User: The site on this target, a DUF4286 domain-containing protein from Bacteroidota, mixes acidic side chains with small nonpolar patches across helices, strands and loops. How does a nanobody cover such a surface while compensating the polar groups it takes out of water?

Target: MAKIVYNVTILIENDVREEWLNWMNEHHVPDVMATGCFTESKVMKVLVDDPQAIATTYACHYVANSMGDYQSYVDNHAEKLRKEAVDRYGNKMNAFRTLLEVVE

Starting nanobody: DVQLVESGGGLVQPGGSLRLSCAASGFTFSRSALGWFRQAPGKEREFIGSISWDGGRTFYAVSEKGRFTISRDNSKNTLYLQMNSLRPEDTAVYYCAAYIRRGSVARRYWGQGTLVTVSS

The two are predicted to dock like this:
Amino acid sequence: MAKIVYNVTILIENDVREEWLNWMNEHHVPDVMATGCFTESKVMKVLVDDPQAIATTYACHYVANSMGDYQSYVDNHAEKLRKEAVDRYGNKMNAFRTLLEVVE
Amino acid sequence: DVQLVESGGGLVQPGGSLRLSCAASGFTFSRSALGWFRQAPGKEREFIGSISWDGGRTFYAVSEKGRFTISRDNSKNTLYLQMNSLRPEDTAVYYCAAYIRRGSVARRYWGQGTLVTVSS
């Protein structure tokens, strides 16, 4: 079965960026992994050349062994975990999602 | 080197109870989420449940709700699974899993498994 990468791109305002990144690493990413739907995650900063930017962009990848595992995450966990992020950061965080298939 | 060693498996009669342990070493246990999976003969490995690094949140598969309880003791680097009201269909190899972050990457690691047989 083809592996699936669930990519979340997050734009986070700089005044909450450090606190958000700590929360991501210590709480949110571990909670997503603990659902059992993913085998690996990776948090990366998107490199841009804009010294006047008031926000920073991150990419967070979660690897699922199959579309079925990803679908289980969507069906059983995604709404609650997304809501927790929105409730905490409100309009200071904006996220969009891309679903990728690993090409063998 | 990451080690996860399950114990406490064995033969138990239907309706009985069993407590499994998973002893962990080679990583910072108190900063890692942990989980239990099982694999019955001829079936795929299935999620039972998991617990956050501080024990504040647990996740359970719907089918196991109410019979199984996951707990952890960070002072002993040990994960537990309490199984009650056991049924023959609970017969499987039970695996401990750890979600270990190193830098920007987190990965799932497996133990070797312990066999639970539920039979009259």

Expert: We can examine that through a ranked series of variants, each compared with the best so far, called the reference. All structures and binding outcomes here are predicted, and none is measured. Mutations are always in the binder, and numbering runs sequentially along each chain, not by an antibody scheme.

User: The first trial is W53K, in CDR2. What does it do?

Expert: Trp53 hydrogen-bonds to the backbone of target Glu26. The predicted effect is positive, so W53K enters the reference. Lysine keeps that bond and adds a salt bridge to the same glutamate, while binder Phe59 gains contact with target Asp31. A positive charge probably suits this acidic helix better than an indole ring.

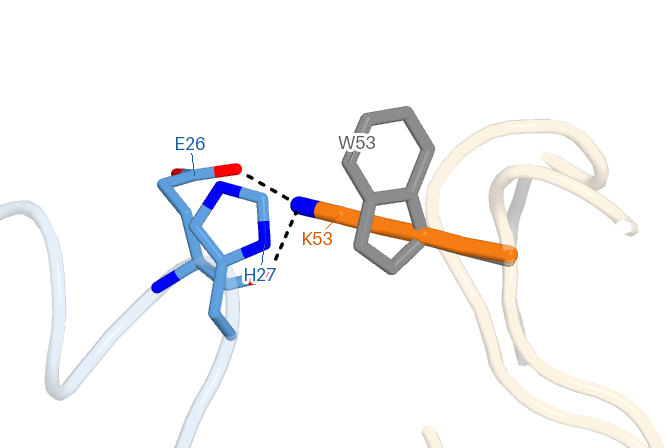
W53K beside target Glu26 and His27, with the old side chain gray, the new one orange and target residues blue. Dashes in these pictures mark polar contacts in a single prediction; some don't hold up in repeat predictions, and the text doesn't count them.

User: What about F59G, also in CDR2?

Expert: Phe59 rests against target Asp31, Ala34 and Thr35. The variant is expected to be a much weaker binder. Glycine makes no lasting contact, and although binder Tyr99 now reaches target Ala34, that apparently cannot replace the surface the ring covered.

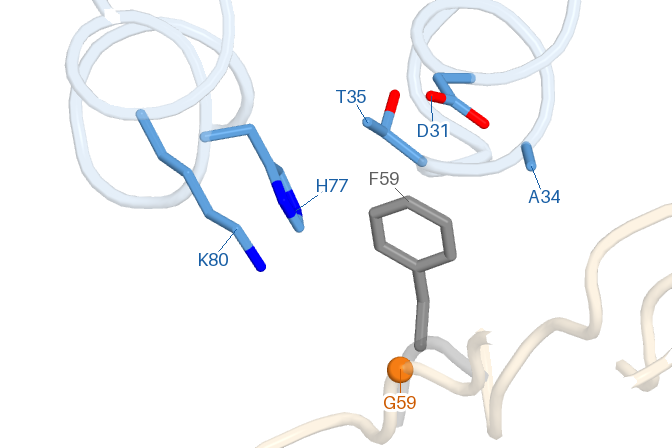
F59G with target Asp31, Ala34, Thr35 and His77.

User: And A33F, in CDR1?

Expert: Ala33 only grazes target Pro30 and Ala34. Here the predicted effect is strongly negative. No reliable complex emerges, so the new contacts are unknown, but a phenyl ring may be too large for the gap over this helix.

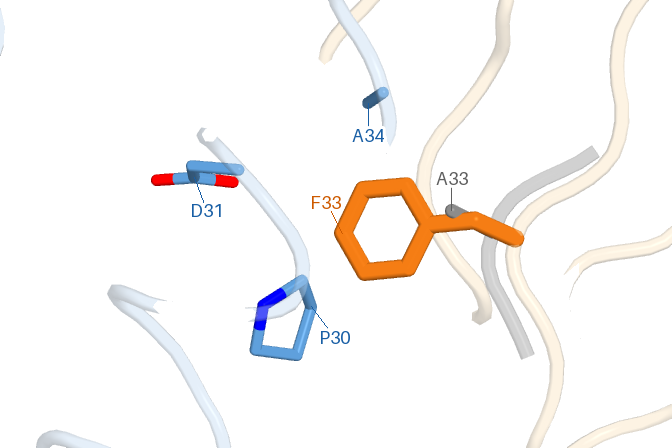
A33F facing target Pro30, Asp31 and Ala34.

User: How does R107E fare in CDR3?

Expert: Arg107 lies against target Glu40, on a strand, and forms a salt bridge with it. Reversing the charge has a large negative predicted effect, and the binder cannot be placed with confidence. Repulsion between the two glutamates is the likely cause.

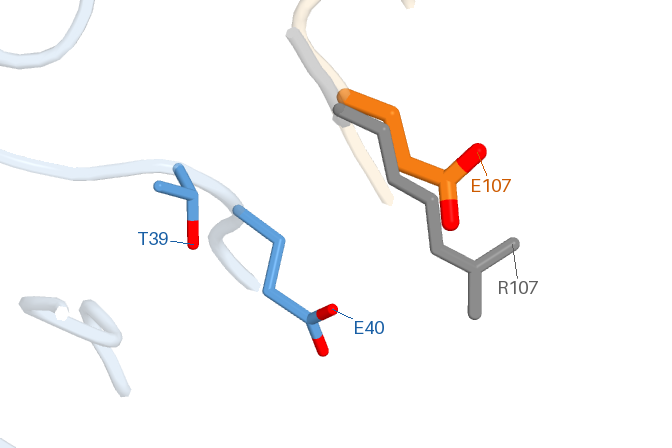
R107E near target Thr39 and Glu40.

User: What happens with R57T+S104D+R107Y?

Expert: Arg57, in CDR2, forms salt bridges with target Asp31 and Glu84, close to the like charge of target Lys80. Ser104, in CDR3, shares a backbone hydrogen bond with target Val43, and Arg107 pairs with target Glu40. A much weaker binder is expected, with no dependable pose. Removing two arginines and adding an aspartate plausibly disfavors an acidic site, though no single mutation can be blamed.

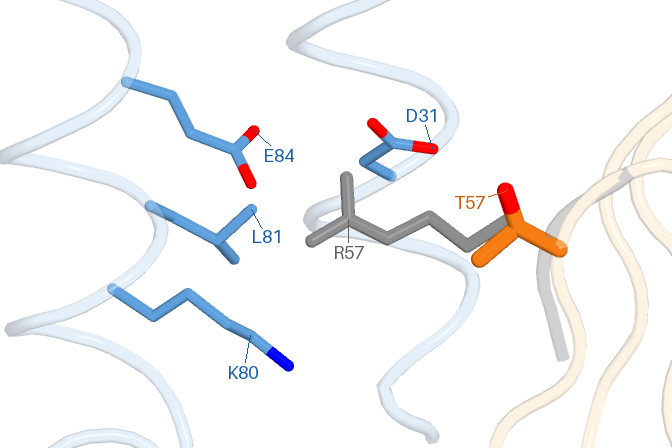
R57T laid onto the earlier design's pose, near target Asp31, Lys80 and Glu84.

User: And S50G+R57M+S104G?

Expert: Ser50, in CDR2, touches target Ala34 and hydrogen-bonds to its backbone; Arg57 and Ser104 have the contacts just described. The predicted effect is positive, and all three mutations are carried forward. Met57 lies against target Asp31, while both glycines make only faint contact. Binder Ala33 settles onto target Pro30 and Ala34, Phe59 reaches target His77, and Arg101 loses its salt bridge to target Glu26. Closer seating or less repulsion from target Lys80 may outweigh the lost polar bonds, but the contributions cannot be separated.

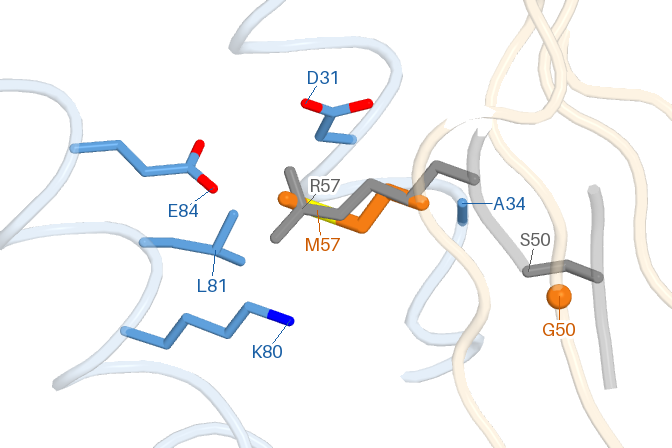
R57M and S50G with target Asp31, Ala34, Lys80 and Glu84.

User: What does R107Y do by itself?

Expert: Arg107 still pairs with target Glu40. With tyrosine, the nanobody is expected to be a far weaker binder. The ring touches that glutamate without a salt bridge, and binder Val105 loses contact with it. This suggests that packing cannot substitute for charge here.

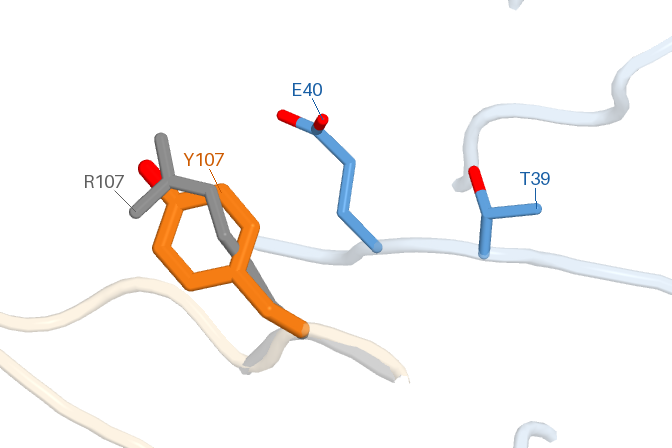
R107Y beside target Thr39 and Glu40.

User: What about its CDR3 neighbor, with R108K?

Expert: Arg108 hydrogen-bonds to the backbone of target Gly36, and both packs and pairs backbones with target Thr39. The predicted effect is strongly negative. Lysine keeps the Thr39 contacts but loses the Gly36 bond, so arginine's reach and hydrogen-bonding geometry seem to matter beyond its charge.

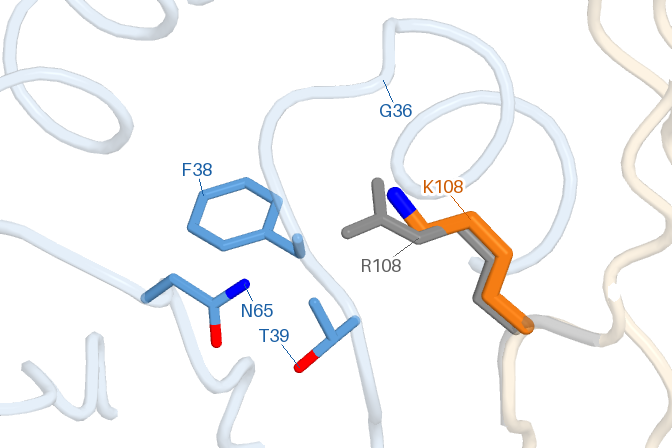
R108K with target Gly36, Phe38, Thr39 and Asn65.

User: How does K53R+R107T+R108E compare?

Expert: Binder Lys53, Arg107 and Arg108 engage target Glu26, Glu40 and Gly36, respectively. This combination is expected to be a much weaker binder. Arg53 preserves the bonds to target Glu26, but Thr107 lacks the salt bridge and Glu108 lacks the bond to target Gly36. The CDR3 losses are plausible causes, though this trial does not isolate them.

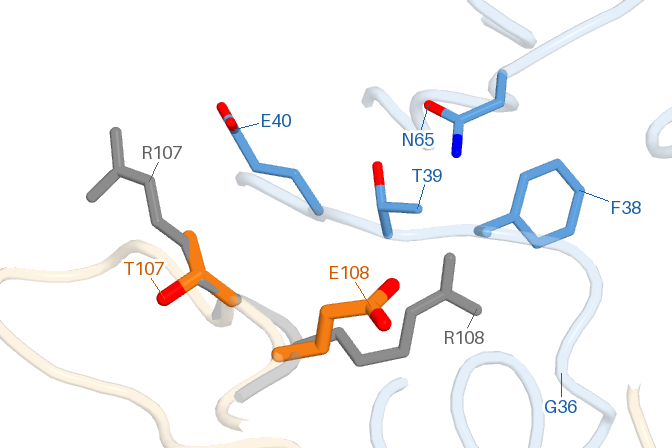
R108E and R107T near target Gly36, Thr39 and Glu40.

User: What comes of M57H?

Expert: Met57 leans on target Asp31. The predicted effect is about neutral, so the reference keeps methionine. Histidine makes the same contact, suggesting that either side chain can cover this spot.

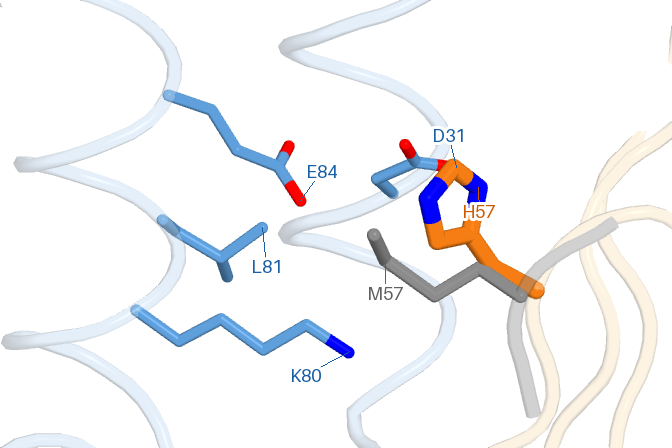
M57H with target Asp31, Lys80, Leu81 and Glu84.

User: And G104S, restoring the starting residue?

Expert: Gly104 merely brushes target Ser41, Lys42 and Val43. Predicted binding is essentially unchanged, and glycine stays. Serine recovers the backbone bond to target Val43, and binder Arg101 regains its salt bridge to target Glu26. The contacts do not explain why these additions bring no benefit.

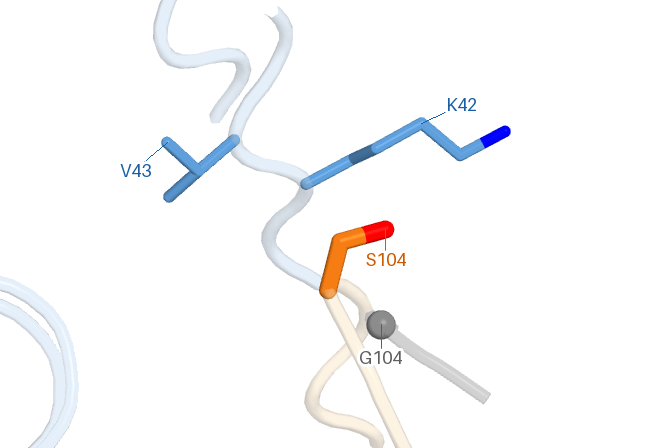
G104S beside target Lys42 and Val43.

User: What does G50E+I51S+R108K do?

Expert: In CDR2, Gly50 and Ile51 lightly touch target Ala34, while Arg108 holds target Gly36 and Thr39. The predicted effect is large and negative, leaving no trustworthy arrangement of the complex. R108K is already unfavorable alone, so the cost of the other two is unclear.

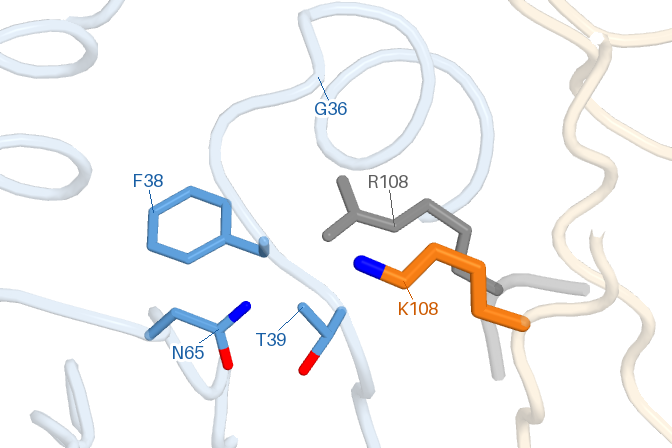
R108K laid onto the earlier design's pose, near target Gly36 and Thr39.

User: How about A106I, in CDR3?

Expert: Ala106 pairs its backbone with that of target Ser41. The variant is expected to be a stronger binder and becomes the reference. Isoleucine retains the bond and reaches target Met33, probably burying more nonpolar surface. Elsewhere, binder Met57 meets target Glu84 and Arg101 bonds to the backbone of target Asn25, while binder Ala33, Lys53 and Arg107 lose some packing.

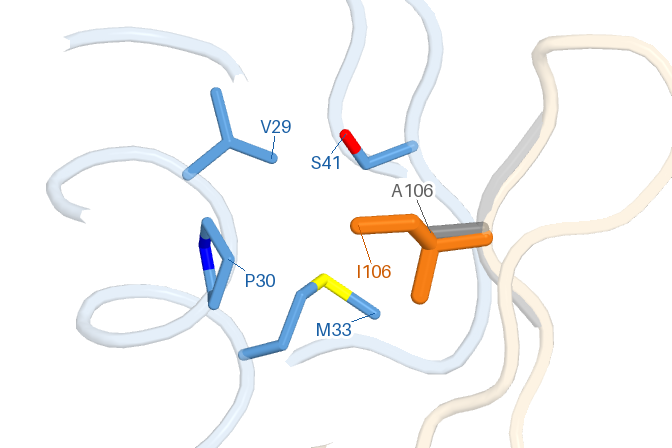
A106I with target Val29, Pro30, Met33 and Ser41.

User: What follows from Y99L, in the same loop?

Expert: Tyr99 also sits against target Met33. Its replacement has a strongly negative predicted effect. Leucine touches target Met33 and Ala34, but binder Ala33 loses its contact, and Arg108 trades its bonds to target Gly36 and Thr39 for the backbones of target Met33 and Phe38. Tyrosine may therefore help position its neighbors.

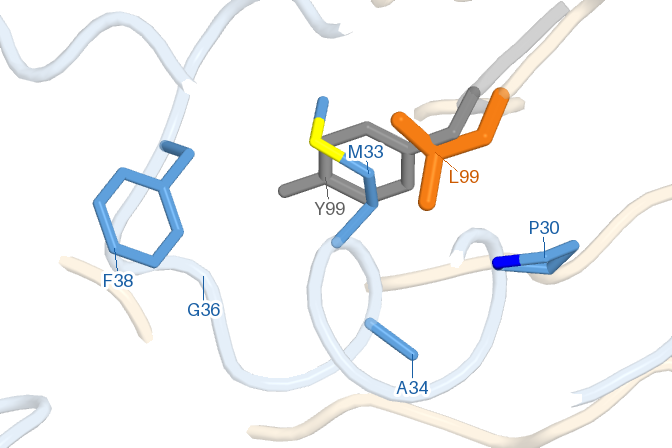
Y99L near target Met33, Ala34, Gly36 and Phe38.

User: And A33I+K53R+I106V?

Expert: Ala33 touches target Ala34, Lys53 pairs with target Glu26, and Ile106 contacts target Met33 and Ser41. A far weaker binder is expected. Those contacts persist and Ile33 adds target Pro30, yet binder Met57 loses target Asp31, Lys80 and Glu84. Bulk at position 33 might lift CDR2 away, although any of the three mutations could contribute.

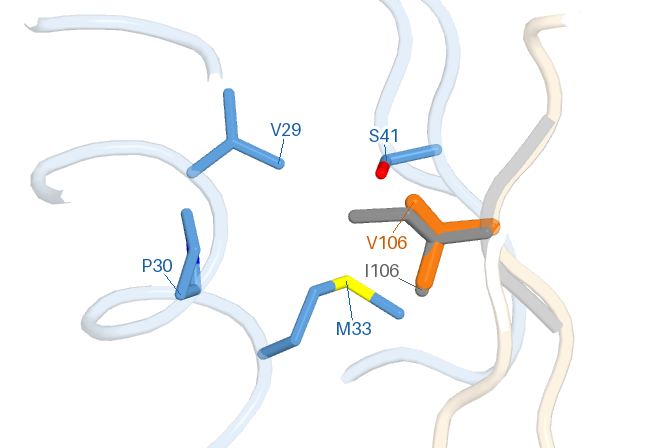
I106V with target Val29, Pro30, Met33 and Ser41.

User: What does S52K do in CDR2?

Expert: Ser52 scarcely meets target Asp31 and Ala34. The predicted effect is negative. Lysine forms a salt bridge with target Asp31, but binder Met57 loses contact with that residue and with target Glu84. The new ion pair seems to cost more in displaced packing than it returns.

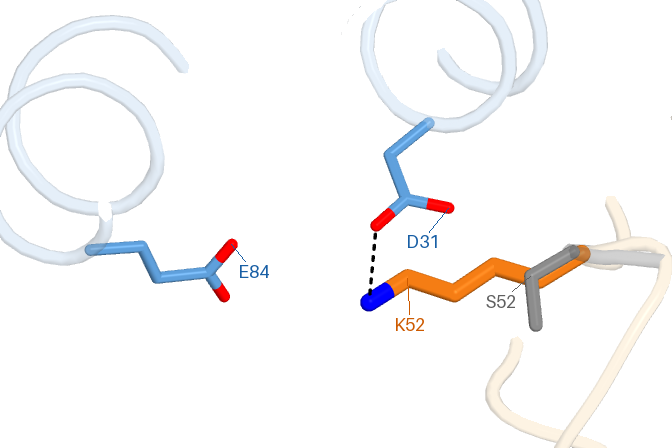
S52K beside target Asp31 and Glu84.

User: How does R108L fare?

Expert: Arg108 still bonds to the backbones of target Gly36 and Thr39. The leucine variant is expected to be a much weaker binder. Like lysine, leucine keeps the Thr39 contacts and loses the Gly36 bond, reinforcing the inference that this hydrogen bond matters.

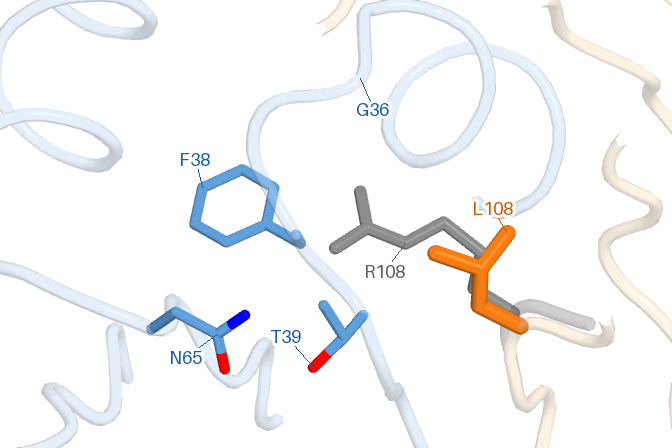
R108L with target Gly36, Phe38, Thr39 and Asn65.

User: What about M57H+R101S+I106Y?

Expert: Met57 covers target Asp31, Lys80 and Glu84; Arg101, in CDR3, holds target Asn25; and Ile106 meets target Met33 and Ser41. Together the mutations have a negative predicted effect. His57 hydrogen-bonds to target Glu84, and Tyr106 adds target Val29, Pro30 and the Asn25 backbone, but Ser101 has no stable partner. Losing arginine or accommodating tyrosine may outweigh the added contacts.

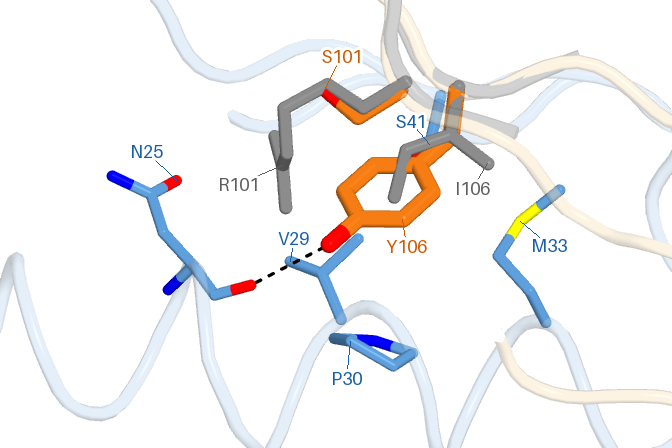
I106Y and R101S near target Asn25, Val29, Pro30 and Met33.

User: And G50N+Y99T+R107E?

Expert: Gly50 skims target Ala34, Tyr99 rests on target Met33, and Arg107 pairs with target Glu40. The predicted effect is strongly negative, and the binding pose is uncertain. That fits the earlier single mutations at binder positions 99 and 107, but says little about Asn50.

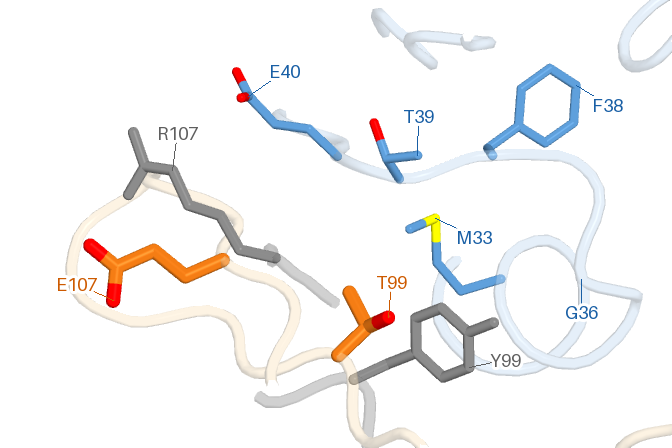
Y99T and R107E laid onto the earlier design's pose, near target Met33 and Glu40.

User: Which design ranks highest overall?

Expert: The one carrying S50G+W53K+R57M+S104G+A106I. It is expected to be a much stronger binder than the start, and its interface is predicted with confidence.

Final sequence: DVQLVESGGGLVQPGGSLRLSCAASGFTFSRSALGWFRQAPGKEREFIGGISKDGGMTFYAVSEKGRFTISRDNSKNTLYLQMNSLRPEDTAVYYCAAYIRRGGVIRRYWGQGTLVTVSS

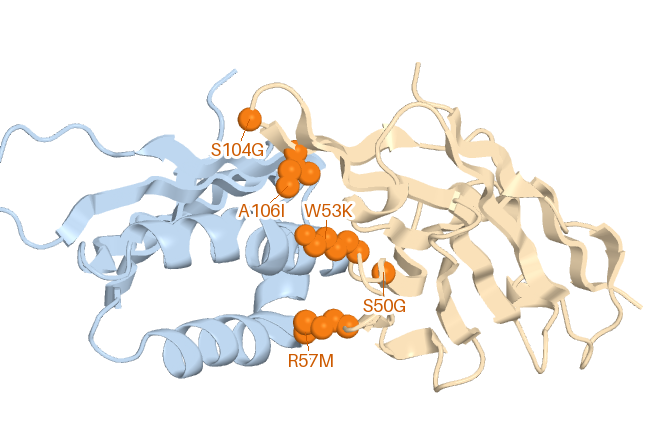
The final complex, with the target pale blue, the binder pale orange and side chains that differ from the start as orange spheres.

User: So what does this target want from a binder?

Expert: The predictions favor precisely placed positive groups: Lys53 beside target Glu26, Arg107 against target Glu40, and Arg108 reaching the backbone of target Gly36, where even lysine falls short. They favor aromatic Phe59 over target Ala34 and Thr35, with Tyr99 and nonpolar Ile106 on target Met33, while the CDR3 backbone pairs with target Thr39 and Ser41.

Small residues appear to suit binder positions 33 and 50, though the evidence at 50 comes only from combined mutations. Position 57 accepts methionine or histidine, and 104 glycine or serine. The predictions disfavor replacing Arg107 or Arg108, removing the rings at 59 or 99, crowding position 33, and adding a salt bridge at the expense of existing packing.